# Substitutions in a minibinder against 7,8-dihydroneopterin aldolase

The target is 7,8-dihydroneopterin aldolase from Gammaproteobacteria.

Target sequence: MDCVFIEGLEVEAIIGVLDWERTVEQRLLVDLDLGWDNRRPATSGALEDALDYAAVAGVARDCLREGRFHLLETAAEELASVLNERFGVTYRRIVLRKPGAVPGTKSVGVTIVRGGEA

Starting minibinder: RNLRELLEELYEYATPEDQEYVNVPLYQADLAKKLFVVGTEDAIGEAKFLLNSIKYDVNMMAKTGSEDVKRVADEIAKEADRLIAQ

Structure prediction before any mutation:
């Protein structure tokens, strides 16, 4: 399956359940793989046939910033819903990572897949 | 020199592979600074936790690092301890 991807989108957002987490923004790293038939824009040369990855990144950033989520799982699920609603993408693989949340790790996080298989 | 400046120096000595690891302590240093400004008991507790996490990571890098990495990692650990004790 063809995809358009975003790798390493940094978002400063309120995320988590702890008292300080409700007031201090933390860095989230976002990876997206979104199903899209890239042959259409490749053949037509028409911009409207391509998935606008800049718009996708903006929508994802706004979703995570505005959501003020308690759980990464909820944030990922809402992001999956918004991307389907706003861009009509069916296949969505979303990785949300929190850098440095556990000593000795680069990050911890969640991966979700919606709309089938890549 | 402050903790961030020391971590930036560590970044310069690190291999490209280890530079990815230093990005986490760099972020943690920035977050810890913000948490100290907030100054509530839970925020200070998290800041100290982050400083200990930074110490852990730089000490691990020092075990296999160059003499420059070992020297700067030691300075980072000392500065982290000073900030924890404040």

Every structure described here, and every gain, loss or lack of change in binding, is computed rather than measured.

## Along the binder's second helix

Round 1 puts tryptophan in place of the binder's Phe36, and the predicted interaction with the target is preserved. Neither ring makes a lasting contact with the target from this position in helix 2. The binder's Tyr21 comes away from target Lys106, at no evident cost. The starting design remains the reference, the best design so far and the one on which the next round builds.

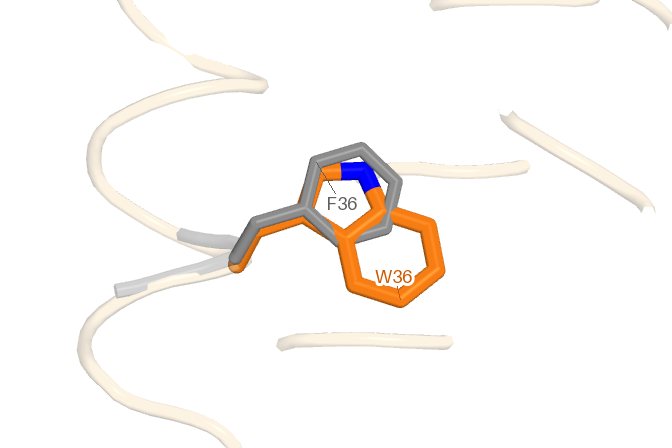
Tryptophan in place of binder Phe36, with the old side chain gray and the new one orange; target residues, blue in these close-ups, are too distant to appear. Here and below, any dashes link polar atoms that lie close in one sampled model; a bond that most other predictions lack is treated as absent in the text.

If you put aspartate in place of the binder's Tyr27 and lysine in place of its Asp42, as round 2 does, predicted binding falls steeply. In the reference, Tyr27 lies against target Arg27 and Pro99 and hydrogen-bonds to the Arg27 backbone. Asp42, in helix 3, hydrogen-bonds to the backbone of target Trp20, despite the like charge of target Asp19 nearby. Lysine might seem to relieve that repulsion, but the variant cannot be placed reliably on the target. Either substitution could be responsible, since both replace a backbone-binding side chain.

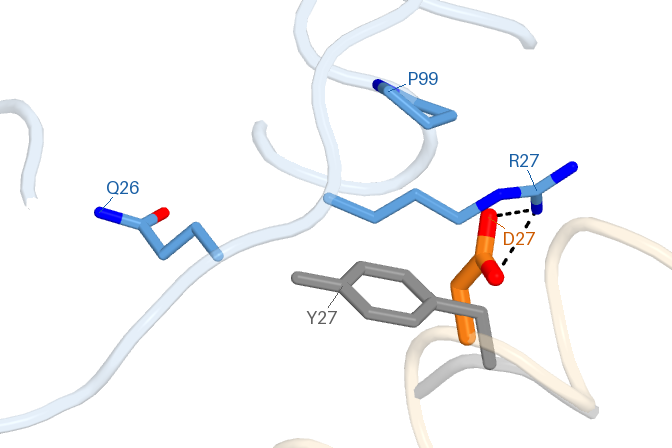
Aspartate in place of binder Tyr27, shown with target Gln26, Arg27 and Pro99.

Round 3 has alanine in place of the binder's Pro25, and by the model's reckoning it binds more strongly than the reference. Neither residue holds on to the target, but the binder's Glu20 now rests against target Lys106 and forms a salt bridge with it. Proline lacks the amide hydrogen needed for regular helical bonding, so alanine may let helix 2 settle into a better shape for the target. This variant becomes the reference.

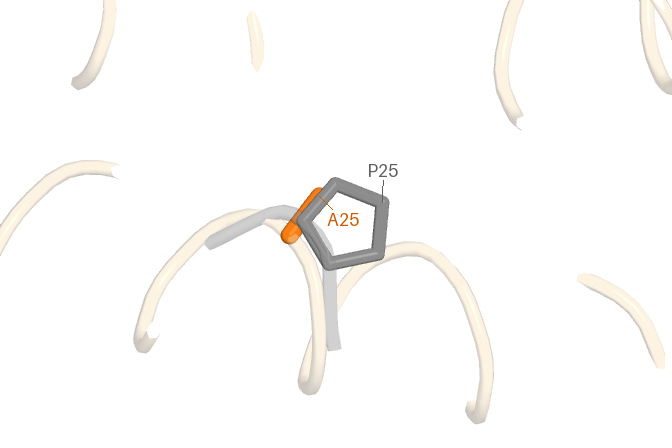
Alanine in place of binder Pro25, with no target residue near enough to draw.

## Around the target's Trp20

With tyrosine in place of both Leu35 and Glu46 of the binder, in round 4, the predicted interaction is greatly weakened. Tyr35 still meets target Trp20 and Val24, as the leucine does, and Tyr46 takes over the glutamate's contact with Trp20. The binder's Lys34 even gains a contact with target Val24. However, binder Asp42 loses its hydrogen bond to the Trp20 backbone. My inference is that the added bulk shifts the fit around the tryptophan, though the two rings cannot be judged separately.

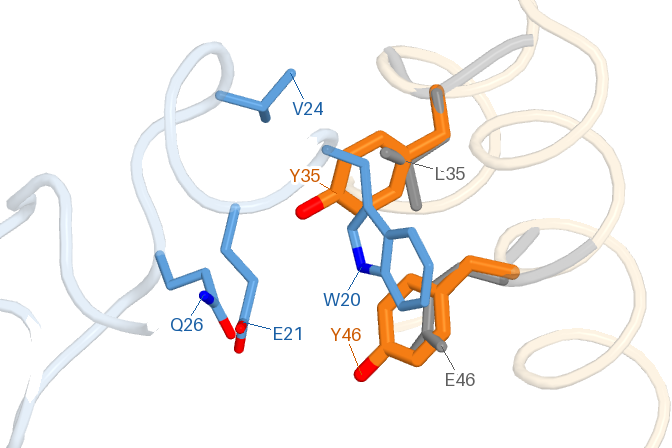
Tyrosines in place of binder Leu35 and Glu46, beside target Trp20, Glu21, Val24 and Gln26.

Put glutamine in place of the binder's Leu35 and asparagine in place of its Asp57, as in round 5, and computed binding again goes far down. Gln35 keeps target Trp20 but gives up target Val24, a nonpolar neighbor that should suit leucine better than an amide. Asn57 only grazes target Gly104, whose backbone the aspartate hydrogen-bonds to. Binder Asp42 loses both its bond and its packing with Trp20. New contacts from binder Lys34 to target Val24 and binder Ala43 to target Trp20 evidently do not compensate.

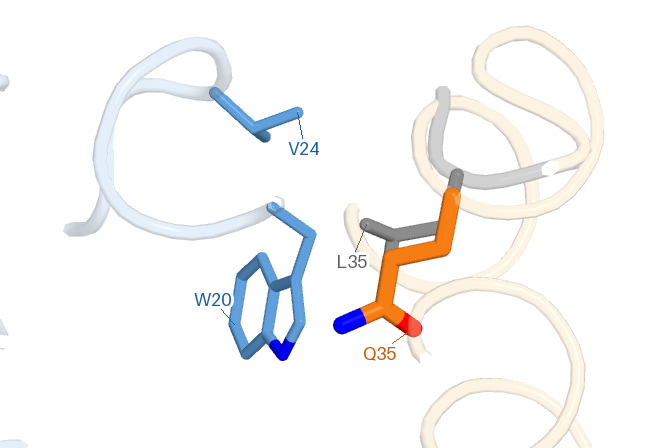
Glutamine in place of binder Leu35, next to target Trp20 and Val24.

In round 6, lysine in place of the binder's Leu31 gives what the model rates a weaker binder. The leucine, in helix 2, only brushes target Trp20, Val24 and Glu25, whereas the lysine lies against Trp20 and Gln26 and hydrogen-bonds to the latter. The contacts alone would suggest an improvement. Perhaps drawing a charged group out of water, beside a largely nonpolar patch, costs more than the hydrogen bond returns.

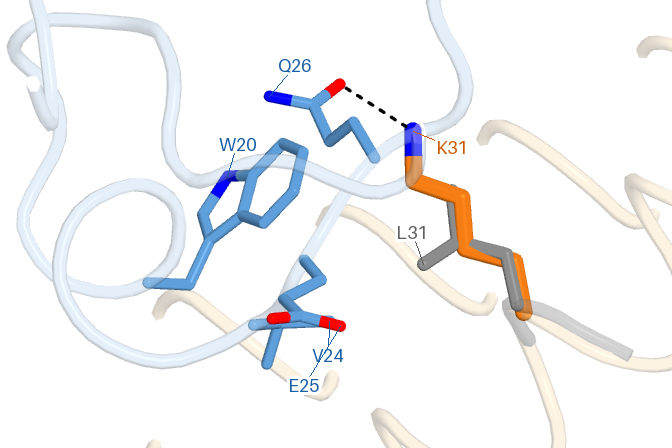
Lysine in place of binder Leu31, among target Trp20, Val24, Glu25 and Gln26.

## The third helix and the target's Pro103 loop

Round 7 puts arginine in place of the binder's Asn59, and the modelled interaction holds at about the same level. This helix 3 position has no persistent partner on the target with either side chain, which probably explains why extra length and charge matter so little. The reference is still the Ala25 design.

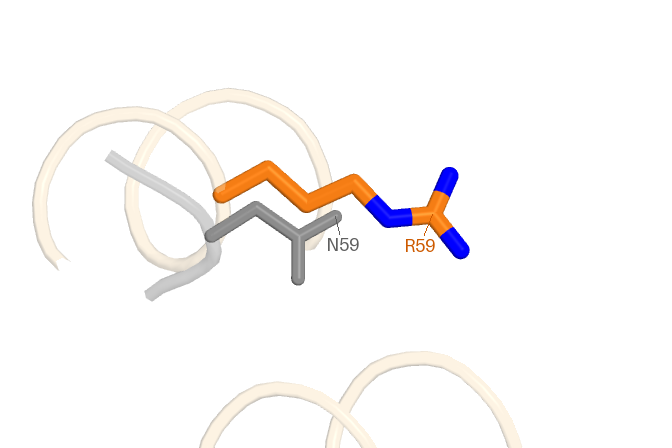
Arginine in place of binder Asn59, with no target residue close enough to show.

With glutamine in place of the binder's Tyr21 and tryptophan in place of its Ser53, in round 8, predicted binding goes down. Gln21 scarcely reaches target Lys106, where the tyrosine covers both Thr105 and Lys106. Trp53 extends the serine's contact with target Pro103 to Gly104, but binder Tyr56 loses both those residues and binder Asp57 loses its bond to the Gly104 backbone. Binder Lys34 picks up target Val24. The large indole may crowd its neighbors off the loop, although losing Tyr21 could matter as much.

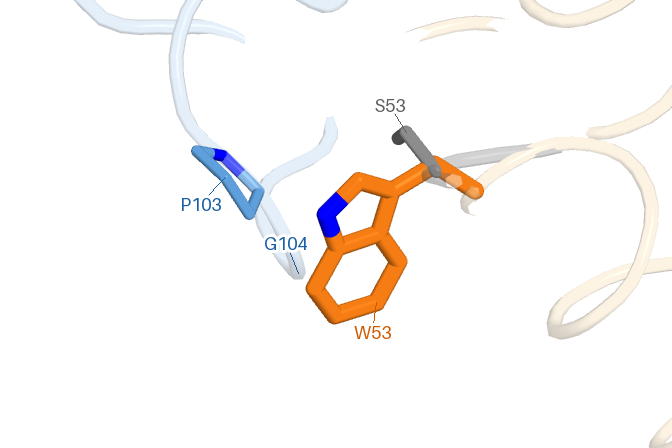
Tryptophan in place of binder Ser53, against target Pro103 and Gly104.

Round 9 combines leucine in place of the binder's Ile44 with arginine in place of its Met60, and the model reckons this a stronger binder. Neither helix 3 position engages the target consistently, before or after. Elsewhere, binder Gln28 now packs against target Gly100, while binder Asp57 gives up its hydrogen bond to target Gly104. The contacts do not really explain the gain, and a subtle change in the binder's own packing is only a guess. Both substitutions join Ala25 in the new reference.

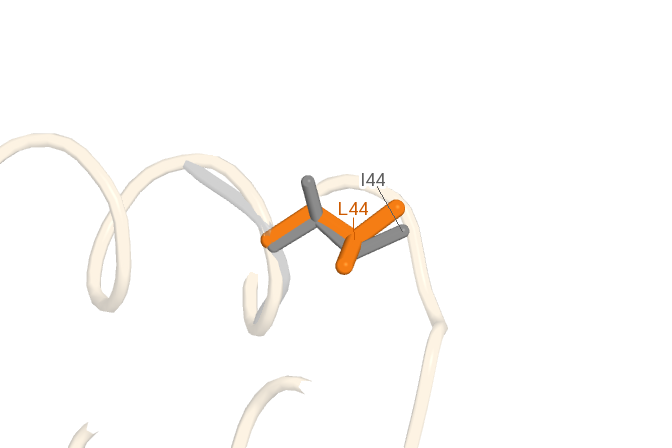
Leucine in place of binder Ile44, with no target residue within drawing range.

## Between the target's Lys106 and Trp20

In the round 10 variant, with serine in place of the binder's Val24 and valine in place of its Glu46, the predicted interaction is much weaker. Ser24 exchanges the valine's packing against target Lys106 for a hydrogen bond to that residue's backbone. Val46 still touches target Trp20, but binder Asp42 loses both its packing and its hydrogen bond there. Valine branches close to the backbone and is a poorer helix former than glutamate, so it may unsettle this turn, but either substitution could be the cause.

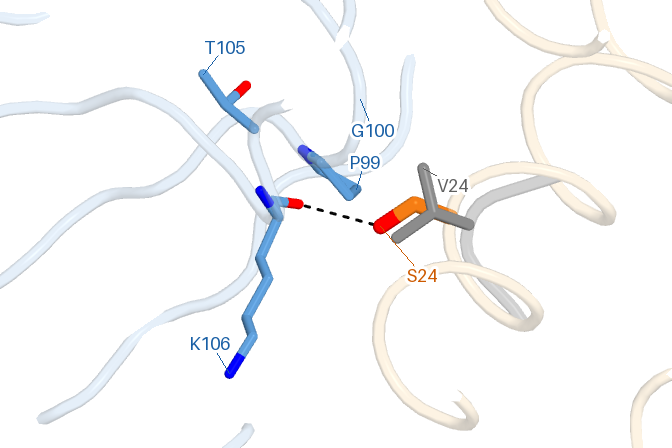
Serine in place of binder Val24, near target Pro99, Gly100, Thr105 and Lys106.

If you put asparagine in place of the binder's Tyr21 and leucine in place of its Val24, as in round 11, expected binding drops. Asn21 no longer holds target Thr105 or Lys106, and Leu24 meets target Pro99 and Gly100 instead of Lys106. The losses spread along helix 2: binder Glu20 leaves target Lys106, binder Gln28 stops packing on target Gly100, and binder Leu31 leaves target Trp20. The original pair appears to seat the helix better.

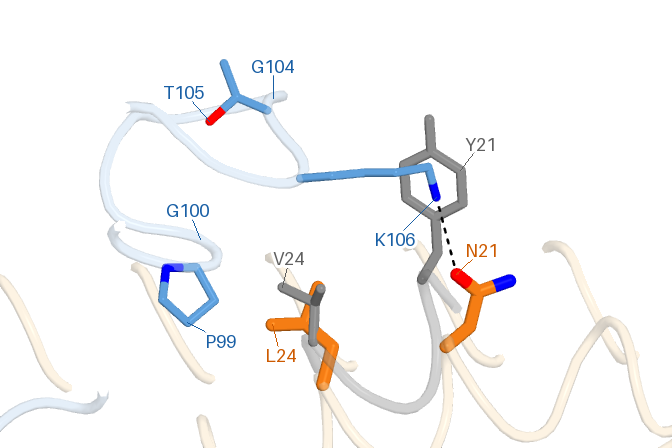
Leucine in place of binder Val24 and asparagine in place of binder Tyr21, with target Pro99, Gly100, Gly104, Thr105 and Lys106.

Round 12 has arginine in place of the binder's Asp57, and by the model's estimate it binds less well than the reference. Both side chains merely skim target Gly104, so no direct bond is lost. Instead, binder Gln28 stops packing on target Gly100 and binder Tyr56 slips off target Pro103. A long, positively charged residue here may disturb how the binder sits on this loop.

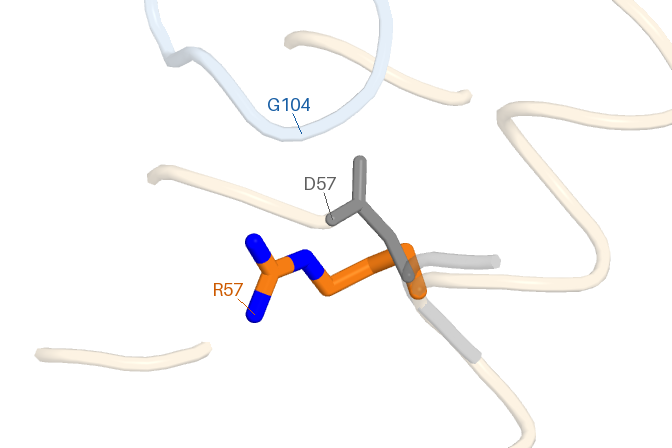
Arginine in place of binder Asp57, beside target Gly104.

With serine in place of the binder's Gly45, in round 13, the computed interaction is essentially unchanged. Although it is next to binder Glu46 in helix 3, this position makes no sustained contact with the target in either form. There seems to be room for a small side chain but nothing to gain from it, and the reference keeps glycine.

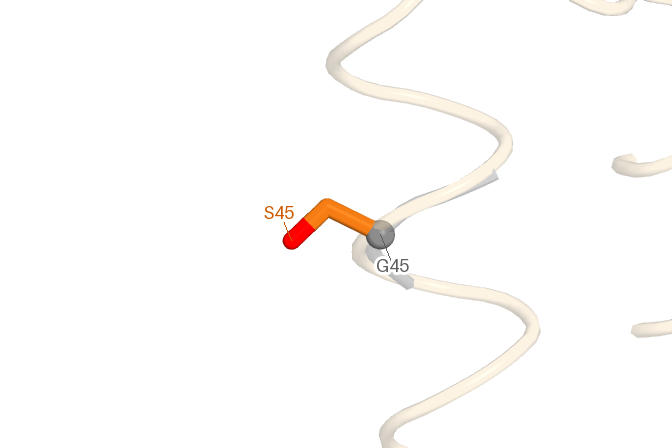
Serine in place of binder Gly45, with no target residue near enough to appear.

Round 14 puts leucine in place of the binder's Glu20 and aspartate in place of its Ala43, and predicted binding goes sharply down. In the reference, Glu20 rests on target Lys106 and Ala43 lightly touches target Trp20. The variant has no dependable bound arrangement, so its contacts cannot be read. Leucine removes a charge complementary to the lysine, while aspartate adds one near the tryptophan and an already acidic neighborhood. Either could be costly.

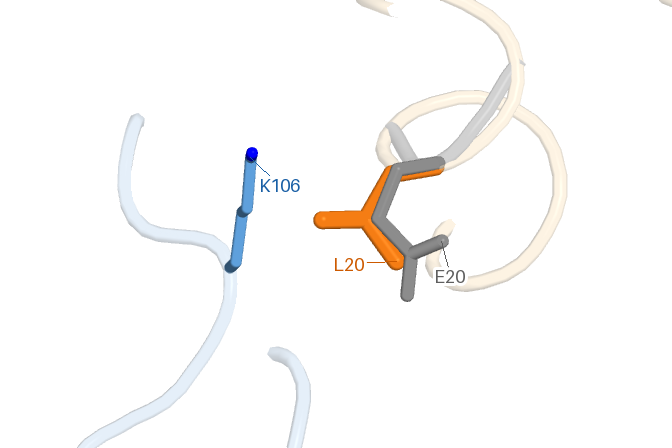
Leucine in place of binder Glu20 near target Lys106, with the variant laid onto the earlier design's pose.

## The flanks of the two helices

Round 15 pairs serine in place of the binder's Gly45 with arginine in place of its Asn59, and the model finds this about as good a binder as the reference. Neither position gains a stable contact with the target. Substitutions that are neutral separately stay neutral together here, and neither is carried forward.

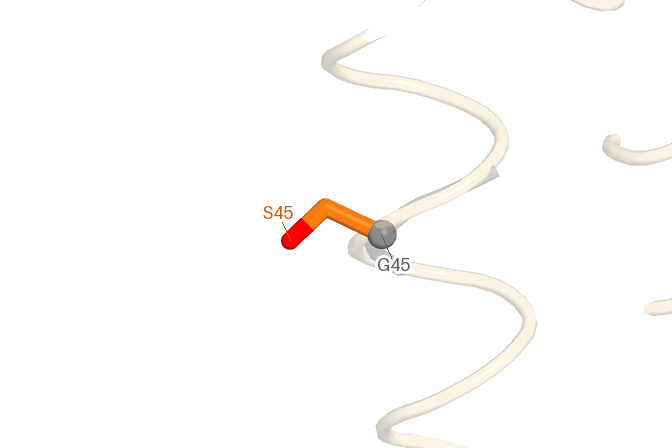
Serine in place of binder Gly45, shown without target residues because none is close enough.

In round 16, tryptophan in place of the binder's Phe36 is tried on the current reference, and the predicted interaction is maintained. As in round 1, neither aromatic ring finds a regular partner on the target, even though the neighboring binder Leu35 does. Phenylalanine stays.

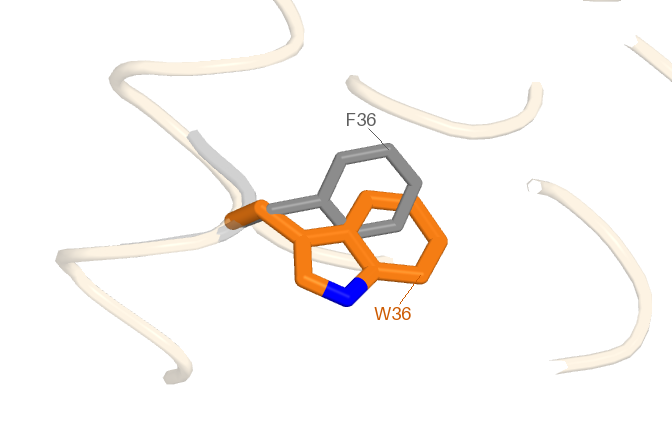
Tryptophan in place of binder Phe36, again too far from any target residue for one to be drawn.

If you put glutamine in place of the binder's Glu46, as round 17 does, modelled binding stays put and the reference stands. Glutamine lies against target Trp20 just as glutamate does. Since the two are nearly the same shape, the negative charge appears dispensable. The tyrosine and valine tried here change the shape considerably, though each comes with a second substitution.

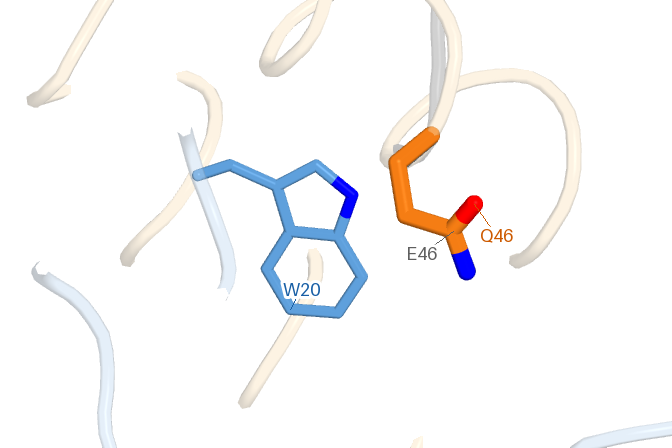
Glutamine in place of binder Glu46, against target Trp20.

Round 18 has asparagine in place of the binder's Glu20 and serine in place of its Leu50, and the model rates it a weaker binder. Asn20 still contacts target Lys106 but cannot complement its charge. Ser50, in helix 3, loses the leucine's faint contact with target Gly100, and binder Gln28 stops packing on that glycine too. Lost charge attraction and lost nonpolar support are both plausible reasons.

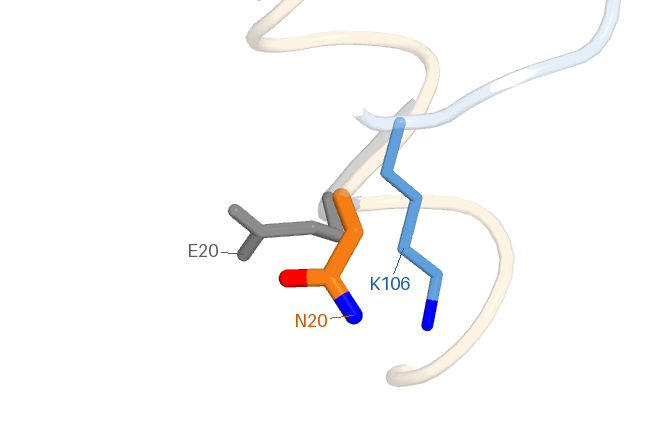
Asparagine in place of binder Glu20, next to target Lys106.

With arginine in place of the binder's Glu17 and glutamate in place of its Tyr21, in round 19, the predicted interaction is weakened. Arg17 loses the glutamate's slight contact with target Lys106. Glu21, which might have paired with that lysine, keeps neither of the tyrosine's partners, target Thr105 and Lys106. Binder Val24 also leaves Lys106 and binder Tyr56 leaves target Pro103, while binder Lys34 gains target Val24. Together with rounds 8 and 11, this suggests that a smaller polar residue cannot stand in for the ring, though Tyr21 is never changed alone.

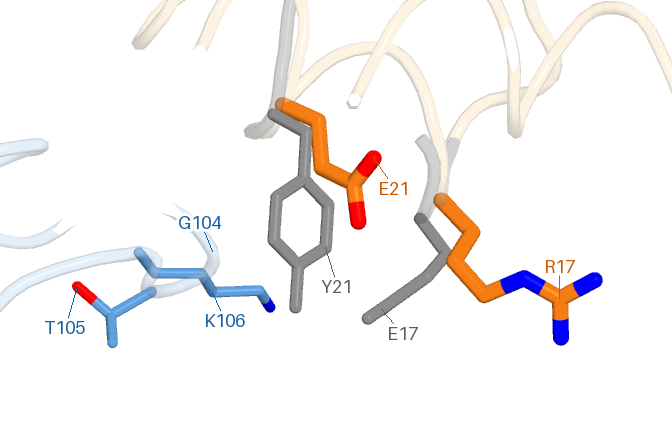
Glutamate in place of binder Tyr21 and arginine in place of binder Glu17, with target Gly104, Thr105 and Lys106.

## What this target favors

The best design overall is the reference from round 9, with alanine in place of Pro25, leucine in place of Ile44 and arginine in place of Met60. It is predicted to bind far better than the starting design, with a confidently modelled interface, although none of these three residues steadily contacts the target.

Final sequence: RNLRELLEELYEYATPEDQEYVNVALYQADLAKKLFVVGTEDALGEAKFLLNSIKYDVNRMAKTGSEDVKRVADEIAKEADRLIAQ

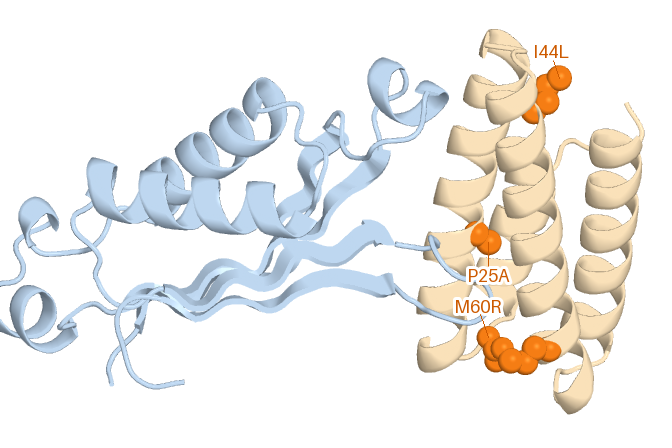
The whole final complex, with the target pale blue, the binder pale orange and the side chains that differ from the start as orange spheres.

At the target's Trp20 and Val24, the predictions favor a surround of moderately sized side chains on the binder: leucines at 31 and 35, glutamate or glutamine at 46, and Asp42 reaching the Trp20 backbone. That hydrogen bond is missing from every much weaker variant whose contacts can be read.

Along the target's stretch from Pro99 to Lys106, they favor keeping the binder's existing packing and backbone bonds. Binder Tyr27 covers target Pro99 and Arg27 and bonds to the Arg27 backbone, while binder Gln28 bonds to the backbone of target Gly100. The binder's Phe49, small Ser53 and Tyr56 share target Pro103. Target Lys106 is best served by the binder's acidic Glu20, aromatic Tyr21 and compact Val24. Much of this rests on paired substitutions, and Gln28, Phe49 and Tyr56 are never varied.

On the binder, the predictions argue most directly against proline at 25, lysine at 31 and arginine at 57, and more tentatively against bulky rings at 35, 46 and 53 or smaller polar residues at 21. Positions 36, 45 and 59 tolerate the substitutions tried, without benefit. A new contact or hydrogen bond is not enough in itself, and the favored designs keep both helices seated across the whole site.